Substitutions in a nanobody directed at a RelE/StbE family toxin

The target is a bacterial type II toxin-antitoxin system mRNA interferase toxin of the RelE/StbE family.

Target sequence: MFQIRFLEKANHQLKKLEKNKTYKIQFKAVVKALAYLEQNPKHPSLKTHRYSGFSFVKKQVFEAYAQNHTSGAYRIFWYYGENNTIVIISITAHP

Starting nanobody, numbered sequentially along the chain: QVQLQESGGGLVQPGGSLRLSCAASGTNIIVTRMGWYRQAPGKERELVASIAIGGDTKYAESVEGRFTISRDNVKNTLYLQMNSLKPEDTAMYYCRDNSDNSWGQGTQVTVSS

Structure prediction before any mutation:
Amino acid sequence: MFQIRFLEKANHQLKKLEKNKTYKIQFKAVVKALAYLEQNPKHPSLKTHRYSGFSFVKKQVFEAYAQNHTSGAYRIFWYYGENNTIVIISITAHP
Amino acid sequence: QVQLQESGGGLVQPGGSLRLSCAASGTNIIVTRMGWYRQAPGKERELVASIAIGGDTKYAESVEGRFTISRDNVKNTLYLQMNSLKPEDTAMYYCRDNSDNSWGQGTQVTVSS
Repeated sequence: MFQIRFLEKANHQLKKLEKNKTYKIQFKAVVKALAYLEQNPKHPSLKTHRYSGFSFVKKQVFEAYAQNHTSGAYRIFWYYGENNTIVIISITAHP
Repeated sequence: QVQLQESGGGLVQPGGSLRLSCAASGTNIIVTRMGWYRQAPGKERELVASIAIGGDTKYAESVEGRFTISRDNVKNTLYLQMNSLKPEDTAMYYCRDNSDNSWGQGTQVTVSS
């Protein structure tokens, strides 16, 4: 089981998503995806795969989906940190 | 910046109950693993109970069935309901945000006749 940490951008994005009542379904999907990441980053629902963006990160970045049964699923970008940690870089809706 | 403030400790007789609270700011407790730890004099700090992001709970064997961890995401507050208290439960109790590795200042629980 992993510890979840948020970079400043991801924390800000998550707080904004939480406060917007229009996006309750998307927020719940993100929380569920974070729970899967905590337990098993390879959980099938996440569709975890390698991602080549975020060049400032020197470790392999991964992309996971926060599935909400719509075409507009939120994406969670993350990497493995120290001491069994998953570091969340960004949480965004865009394709 | 994460800030955690514990309250609800006190002196109670064996068999009694207490409810601890941990008010959090600078973090959203629903998106982080939260936990209660305790430290008795001369002992190491030990896990009492934790609640995962998805809501699954875990308890130390010595408290299972007697203690209940819960959270209120409206008040952003973590709770520990302690029933059937024993002298062995006497300790300083700490709230922890495992995602930020932050601790509260602690609240004393003393179980004595």

All structures and binding effects here are computed estimates, and none has been measured.

1. With I30A installed, the nanobody is predicted to be an inferior binder to the template (the best design so far, initially the starting sequence). I30, in CDR1, rests against F27 on a target helix. Alanine probably falls short of that ring without offering anything in exchange, and the candidate has no reliable placement on the target. The template keeps I30.

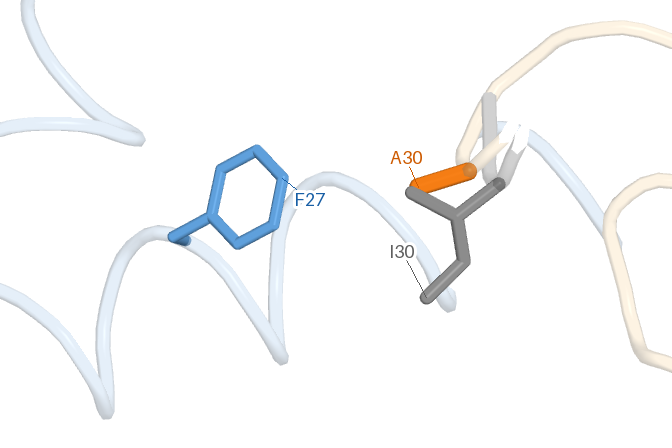
I30A beside target F27, with the old side chain in gray, the new one in orange and target residues in blue. Only one of the repeated predictions is pictured each time, with dashes for its possible hydrogen bonds; some don't hold up in repeat predictions, and the text doesn't count them.

2. G54V is predicted to destabilize the complex severely. G54, in CDR2, just grazes target A35 and E38, and with valine no dependable pose emerges. Glycine takes little room and permits backbone angles that branched residues resist, so crowding or loop strain could be responsible. G54 stays.

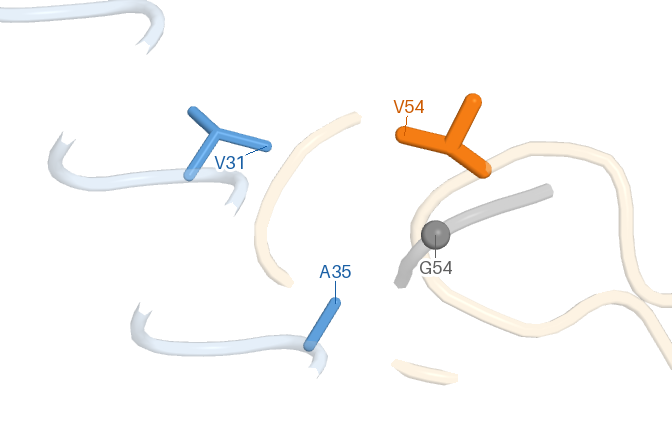
G54V laid onto the template's pose, with target V31 and A35.

3. I30Y appears detrimental to predicted binding. An aromatic ring might seem a natural partner for target F27, but the modelled pose becomes uncertain. Tyrosine is larger and stiffer than isoleucine and may fit poorly against this helix. The substitution is discarded.

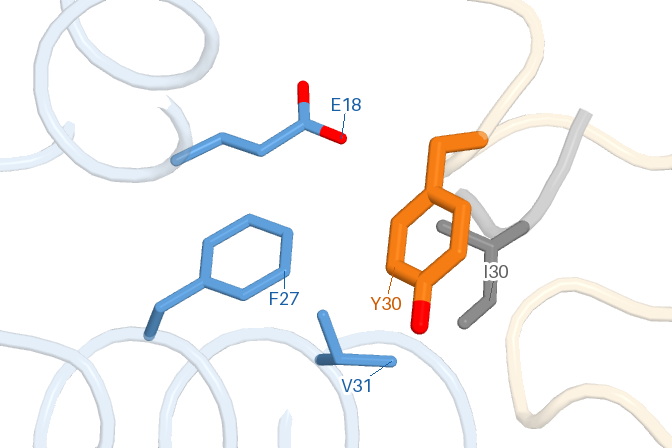
I30Y with target E18, F27 and V31.

4. Given G54A and S99D together, predicted binding drops sharply. In the template, G54 lies at the edge of target A35 and E38, while S99 in CDR3 brushes the target strand at Q3, I4 and R5. The candidate adds a methyl group at one site and a negative charge at the other, and cannot be placed with confidence. This pairing alone cannot apportion the loss, and neither change is kept.

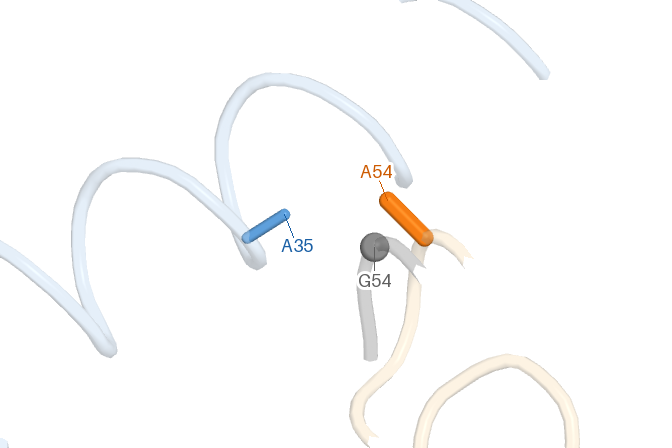
G54A laid onto the template's pose, with target A35.

5. The interface with R33K and G54R is likely far worse than the template's. R33, in CDR1, lies against target M1 and forms a salt bridge with target E38. Lysine retains the charge but loses the flat guanidinium group, while arginine at 54 puts a long side chain where there was none. Either could explain the lack of a settled pose, and both are dropped.

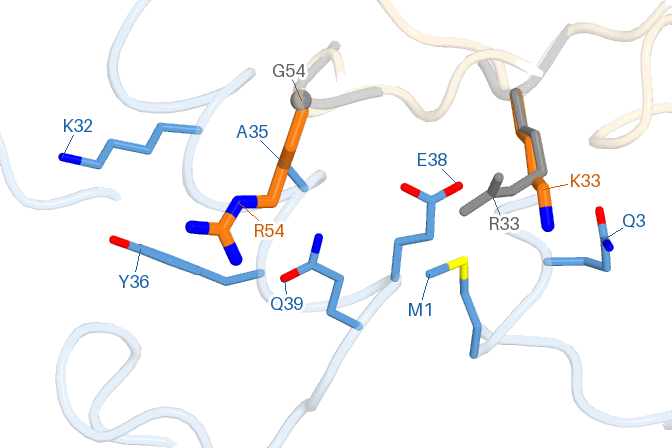
R33K and G54R laid onto the template's pose, with target residues including M1, A35, E38 and Q39.

6. The I53Y and N98E candidate is expected to bind more weakly than the template. I53, in CDR2, nestles among target I4, L34, A35 and E38, and its backbone hydrogen-bonds to E38. N98, in CDR3, only skims target Q3. Tyrosine may be too bulky for the site isoleucine fills, although the new glutamate could also contribute. No clear pose results, and the template stands.

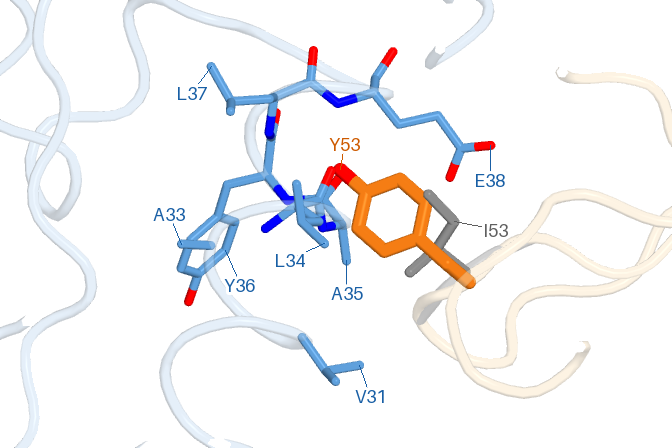
I53Y laid onto the template's pose, with target residues including L34, A35 and E38.

7. With V31L and R33K installed, the nanobody is predicted to be a roughly equivalent binder. Its V31, in CDR1, originally sits in a hydrophobic patch formed by target F6, L14, F27 and L34. The candidate adopts a different pose, in which L31 meets target L34, A35 and E38, and K33 makes no lasting contact. The tie thus seems to reflect another way of binding and does not show that these side chains are interchangeable. The template is retained.

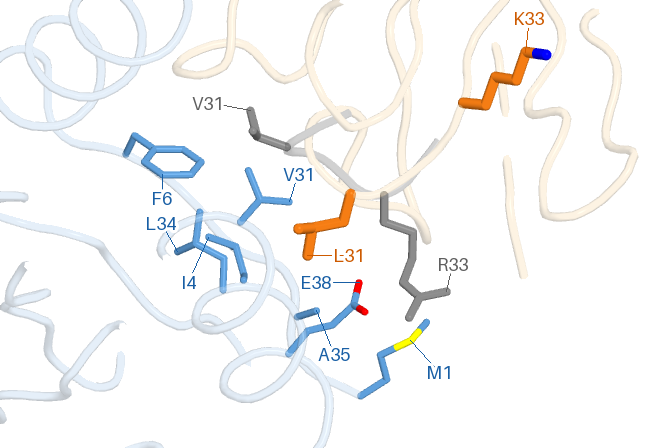
V31L and R33K with target residues including M1, F6, L34, A35 and E38.

8. S99D is predicted to destabilize the complex. Serine's light contact with target Q3, I4 and R5 disappears as the nanobody shifts to another pose. Aspartate could in principle pair with R5, yet it finds no steady partner. The loss is smaller than in candidate 4, which suggests that G54A adds a penalty of its own there. S99 stays.

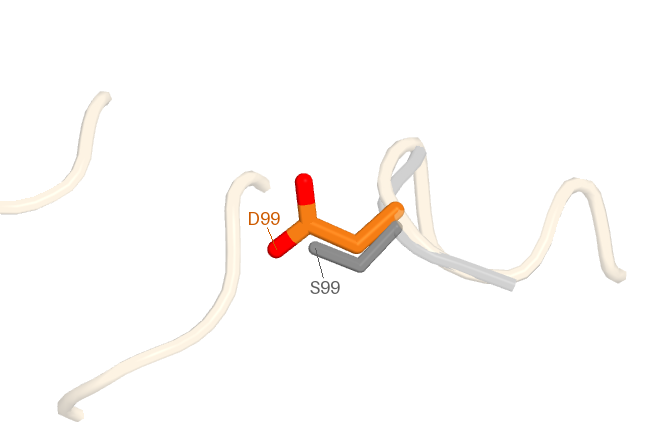
S99D with the template laid onto the new pose, where no target residue is close enough to be drawn.

9. The combination of V31H and R33W appears highly detrimental to predicted binding. Histidine brings a polar ring to the nonpolar patch around target F6, L14, F27 and L34, and tryptophan cannot reproduce arginine's salt bridge with target E38. The pose becomes unreliable, but the two effects cannot be separated. Neither substitution is adopted.

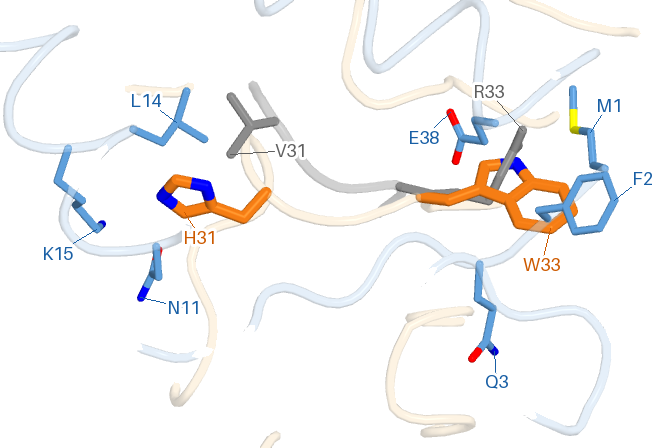
V31H and R33W with target residues including M1, L14 and E38.

10. Given V31I, predicted binding drops steeply. Isoleucine is only one carbon larger than valine and is also hydrophobic, yet the candidate has no convincing pose. The space among target F6, L14, F27 and L34 may fit valine closely, which would agree with leucine leaving that site in candidate 7. The nanobody keeps V31.

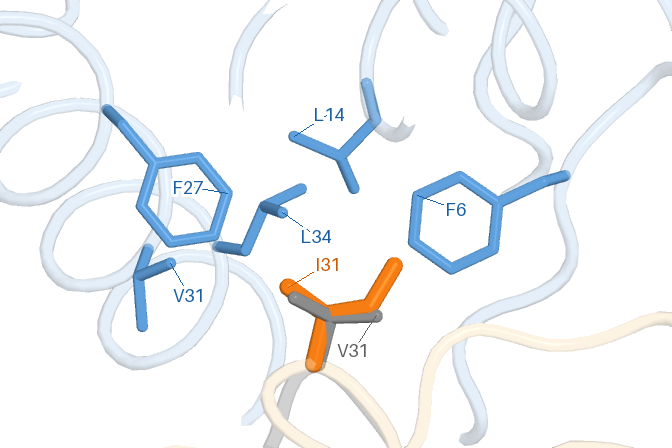
V31I with target F6, L14, F27, V31 and L34.

11. The interface with N28Y and A52K is likely much poorer than the template's. N28, in CDR1, hydrogen-bonds to target E18, and A52, in CDR2, makes marginal contact with target E38. Lysine would complement that glutamate's charge, but both replacements need considerably more room, and tyrosine removes the amide that meets E18. With no trustworthy pose, the cause remains open. Both are set aside.

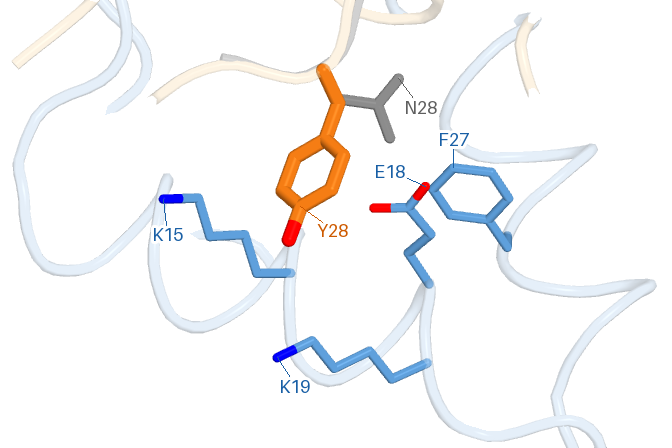
N28Y laid onto the template's pose, with target K15, E18, K19 and F27.

12. The G54P candidate is expected to bind far more weakly than the template. Proline restricts the backbone and removes its amide hydrogen, and the nanobody no longer settles on the target. Together with valine, this suggests that the loop beside target A35 and E38 depends on glycine's flexibility or small size, however slight its direct contact. G54 remains.

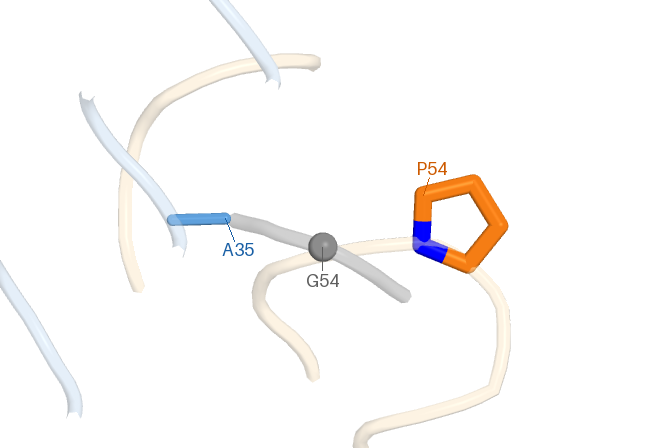
G54P laid onto the template's pose, with target A35.

13. With I30E installed, the nanobody is predicted to be a superior binder. Position 30 gives up its contact with target F27, forming a salt bridge with target K28 and lying against target V31 instead. Elsewhere, the nanobody's A52 comes to rest on target M1. Glutamate plausibly suits this site because its methylene groups can cover nonpolar surface while its carboxylate reaches the lysine, a pairing unavailable to alanine or tyrosine. This candidate becomes the template.

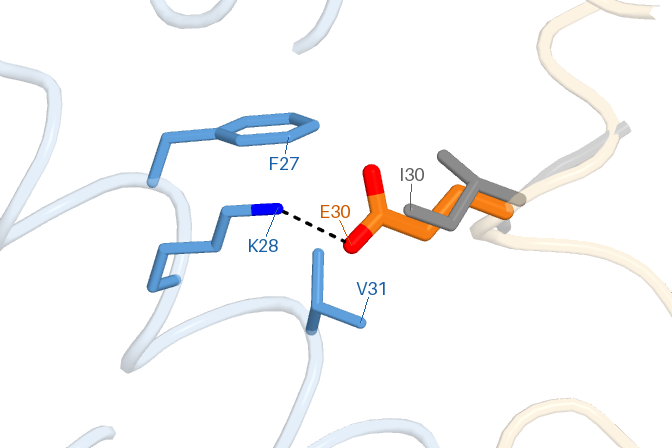
I30E with target F27, K28 and V31.

14. G54D and S99D together are predicted to destabilize the complex greatly. In the new template, S99 hydrogen-bonds to the backbone of target I4, and G54 still grazes target A35 and E38. Aspartate at 54 would place negative charge near E38, while aspartate at 99 lacks serine's hydroxyl donor. Both may contribute to the uncertain pose, and neither is carried forward.

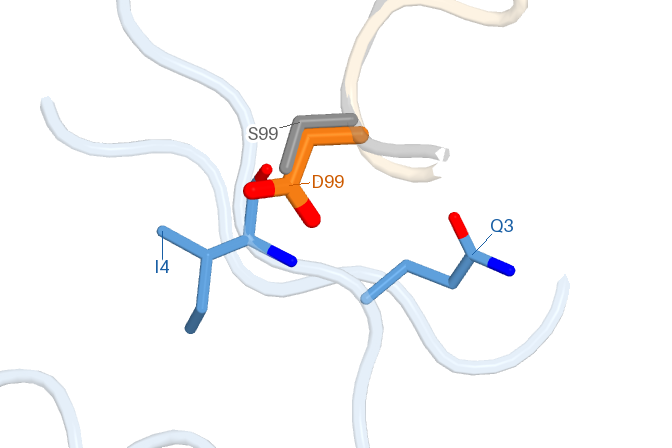
S99D laid onto the template's pose, with target Q3 and I4.

15. D56S appears inconsequential for predicted binding. D56, in CDR2, hydrogen-bonds to target Q39, whereas serine makes only a glancing contact with target M1. The bond to Q39 therefore seems to contribute little, as is common for polar contacts that water can replace. The template keeps D56.

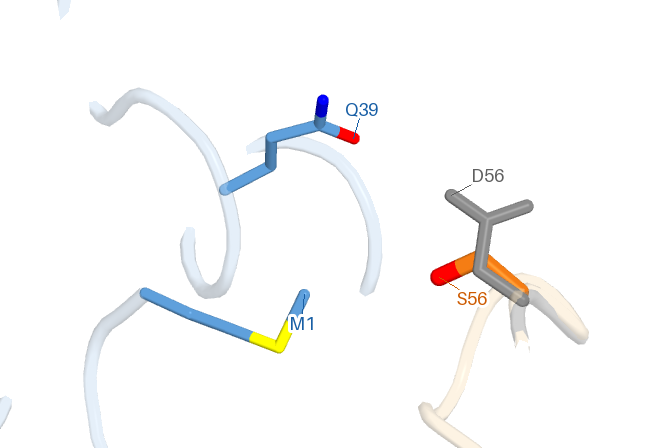
D56S with target M1 and Q39.

16. Given R33K alone, predicted binding drops sharply. Arginine's contact with target M1 and salt bridge with target E38 give way to an ill-defined pose. Positive charge is apparently insufficient, perhaps because lysine lacks arginine's reach and broad hydrogen-bonding group. The tie in candidate 7 involves a second substitution, an earlier template and another pose. R33 stays.

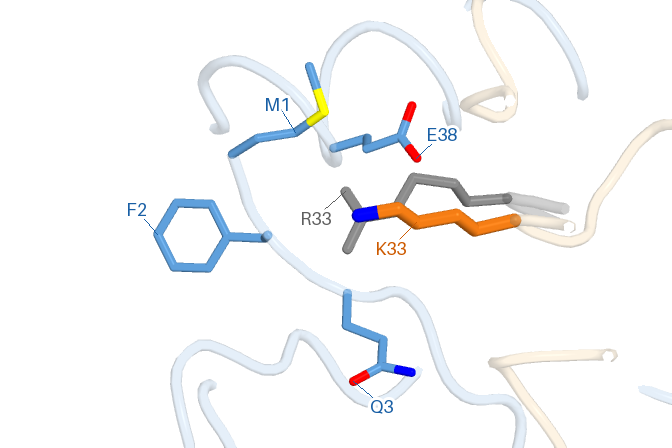
R33K with target M1, F2, Q3 and E38.

17. The interface with R33K and S99A is likely far worse than the template's. Besides disturbing the contacts with target M1 and E38, this candidate removes the hydroxyl that bonds to the backbone of target I4, and no firm pose is found. Since R33K alone produces a large loss, the result says little about alanine at 99. The template is unchanged.

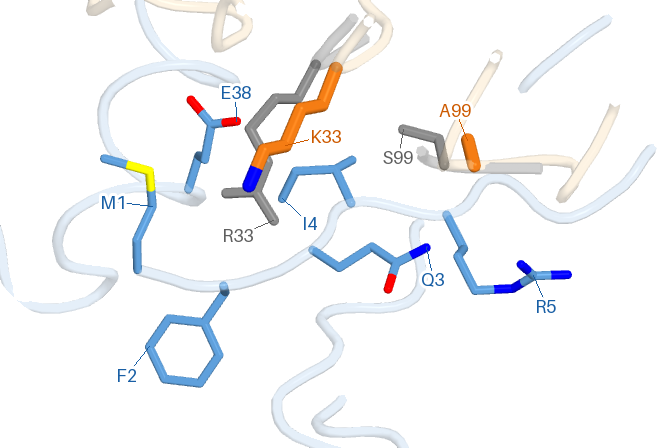
R33K and S99A with target M1, F2, Q3, I4, R5 and E38.

18. The R33A candidate is expected to bind more weakly than the template. Alanine loses the salt bridge and the contact with target M1, keeping only a faint touch on target E38, while the nanobody's V31 gains contact with the target's V31. The loss supports a useful role for arginine, but the contacts do not explain why alanine costs less than lysine. R33 is retained.

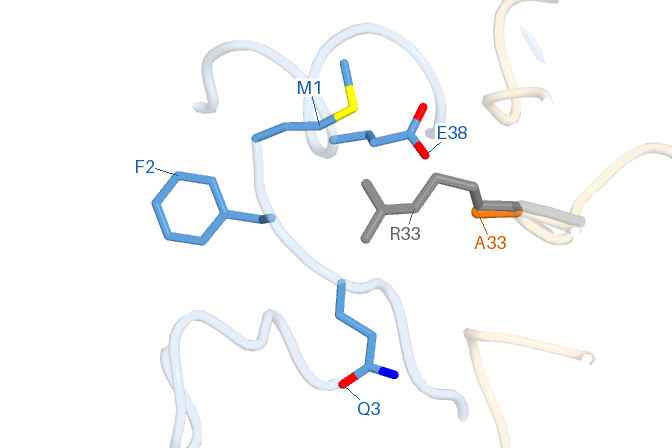
R33A with target M1, F2, Q3 and E38.

19. With S99A and D100Y installed, the nanobody is predicted to be a far superior binder. A99 trades serine's hydrogen bond to the target I4 backbone for nonpolar contact with target F6. D100 has no steady partner, whereas Y100 lies against target F6 and N11 and hydrogen-bonds to N11. The nanobody also gains backbone hydrogen bonds from G26 to target K15 and from N98 to target R5, although its R96 now approaches the like charge of R5. Covering F6 while satisfying a neighboring polar group plausibly drives the gain, but neither substitution is tested alone. Both are kept.

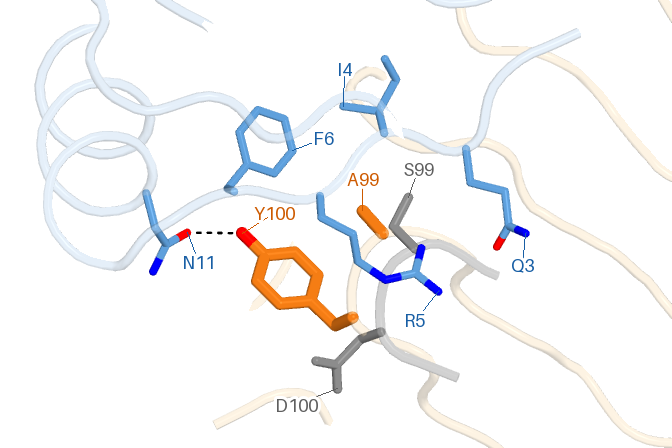
S99A and D100Y with target Q3, I4, R5, F6 and N11.

Candidate 19 is the best design overall. It carries I30E, S99A and D100Y, has a confidently modelled interface, and is predicted to bind far better than the starting nanobody.

Final sequence: QVQLQESGGGLVQPGGSLRLSCAASGTNIEVTRMGWYRQAPGKERELVASIAIGGDTKYAESVEGRFTISRDNVKNTLYLQMNSLKPEDTAMYYCRDNAYNSWGQGTQVTVSS

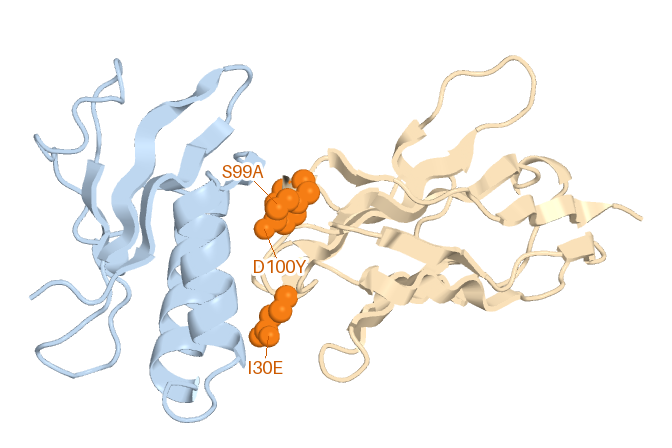
The final complex, with the target in pale blue, the nanobody in pale orange and the side chains that differ from the start as orange spheres.

For this target, the predictions favor compact hydrophobic side chains framed by specific polar contacts. The nanobody's V31 meets target L14 and F27 in the final model, and I53 sits among target I4, L34, A35 and E38, with glycine preferred beside it at 54. Arginine is favored at 33, where it covers target M1, bonds to the F2 backbone and pairs with E38. N28 supplies a hydrogen bond to target E18. Glutamate is the best residue tried at 30, although the final model retains only its contact with target V31 and lacks the K28 salt bridge. In CDR3, the predictions favor a small nonpolar residue at 99 together with a hydrogen-bonding aromatic at 100, covering target F6 and reaching N11.

The same predictions argue against replacing G54, enlarging the nanobody's V31, exchanging R33 for lysine or alanine, placing alanine or tyrosine at 30, and introducing aspartate at 99. Bulky residues at 28, 52 and 53 also look unfavorable, though they appear only in paired substitutions, while position 56 tolerates serine.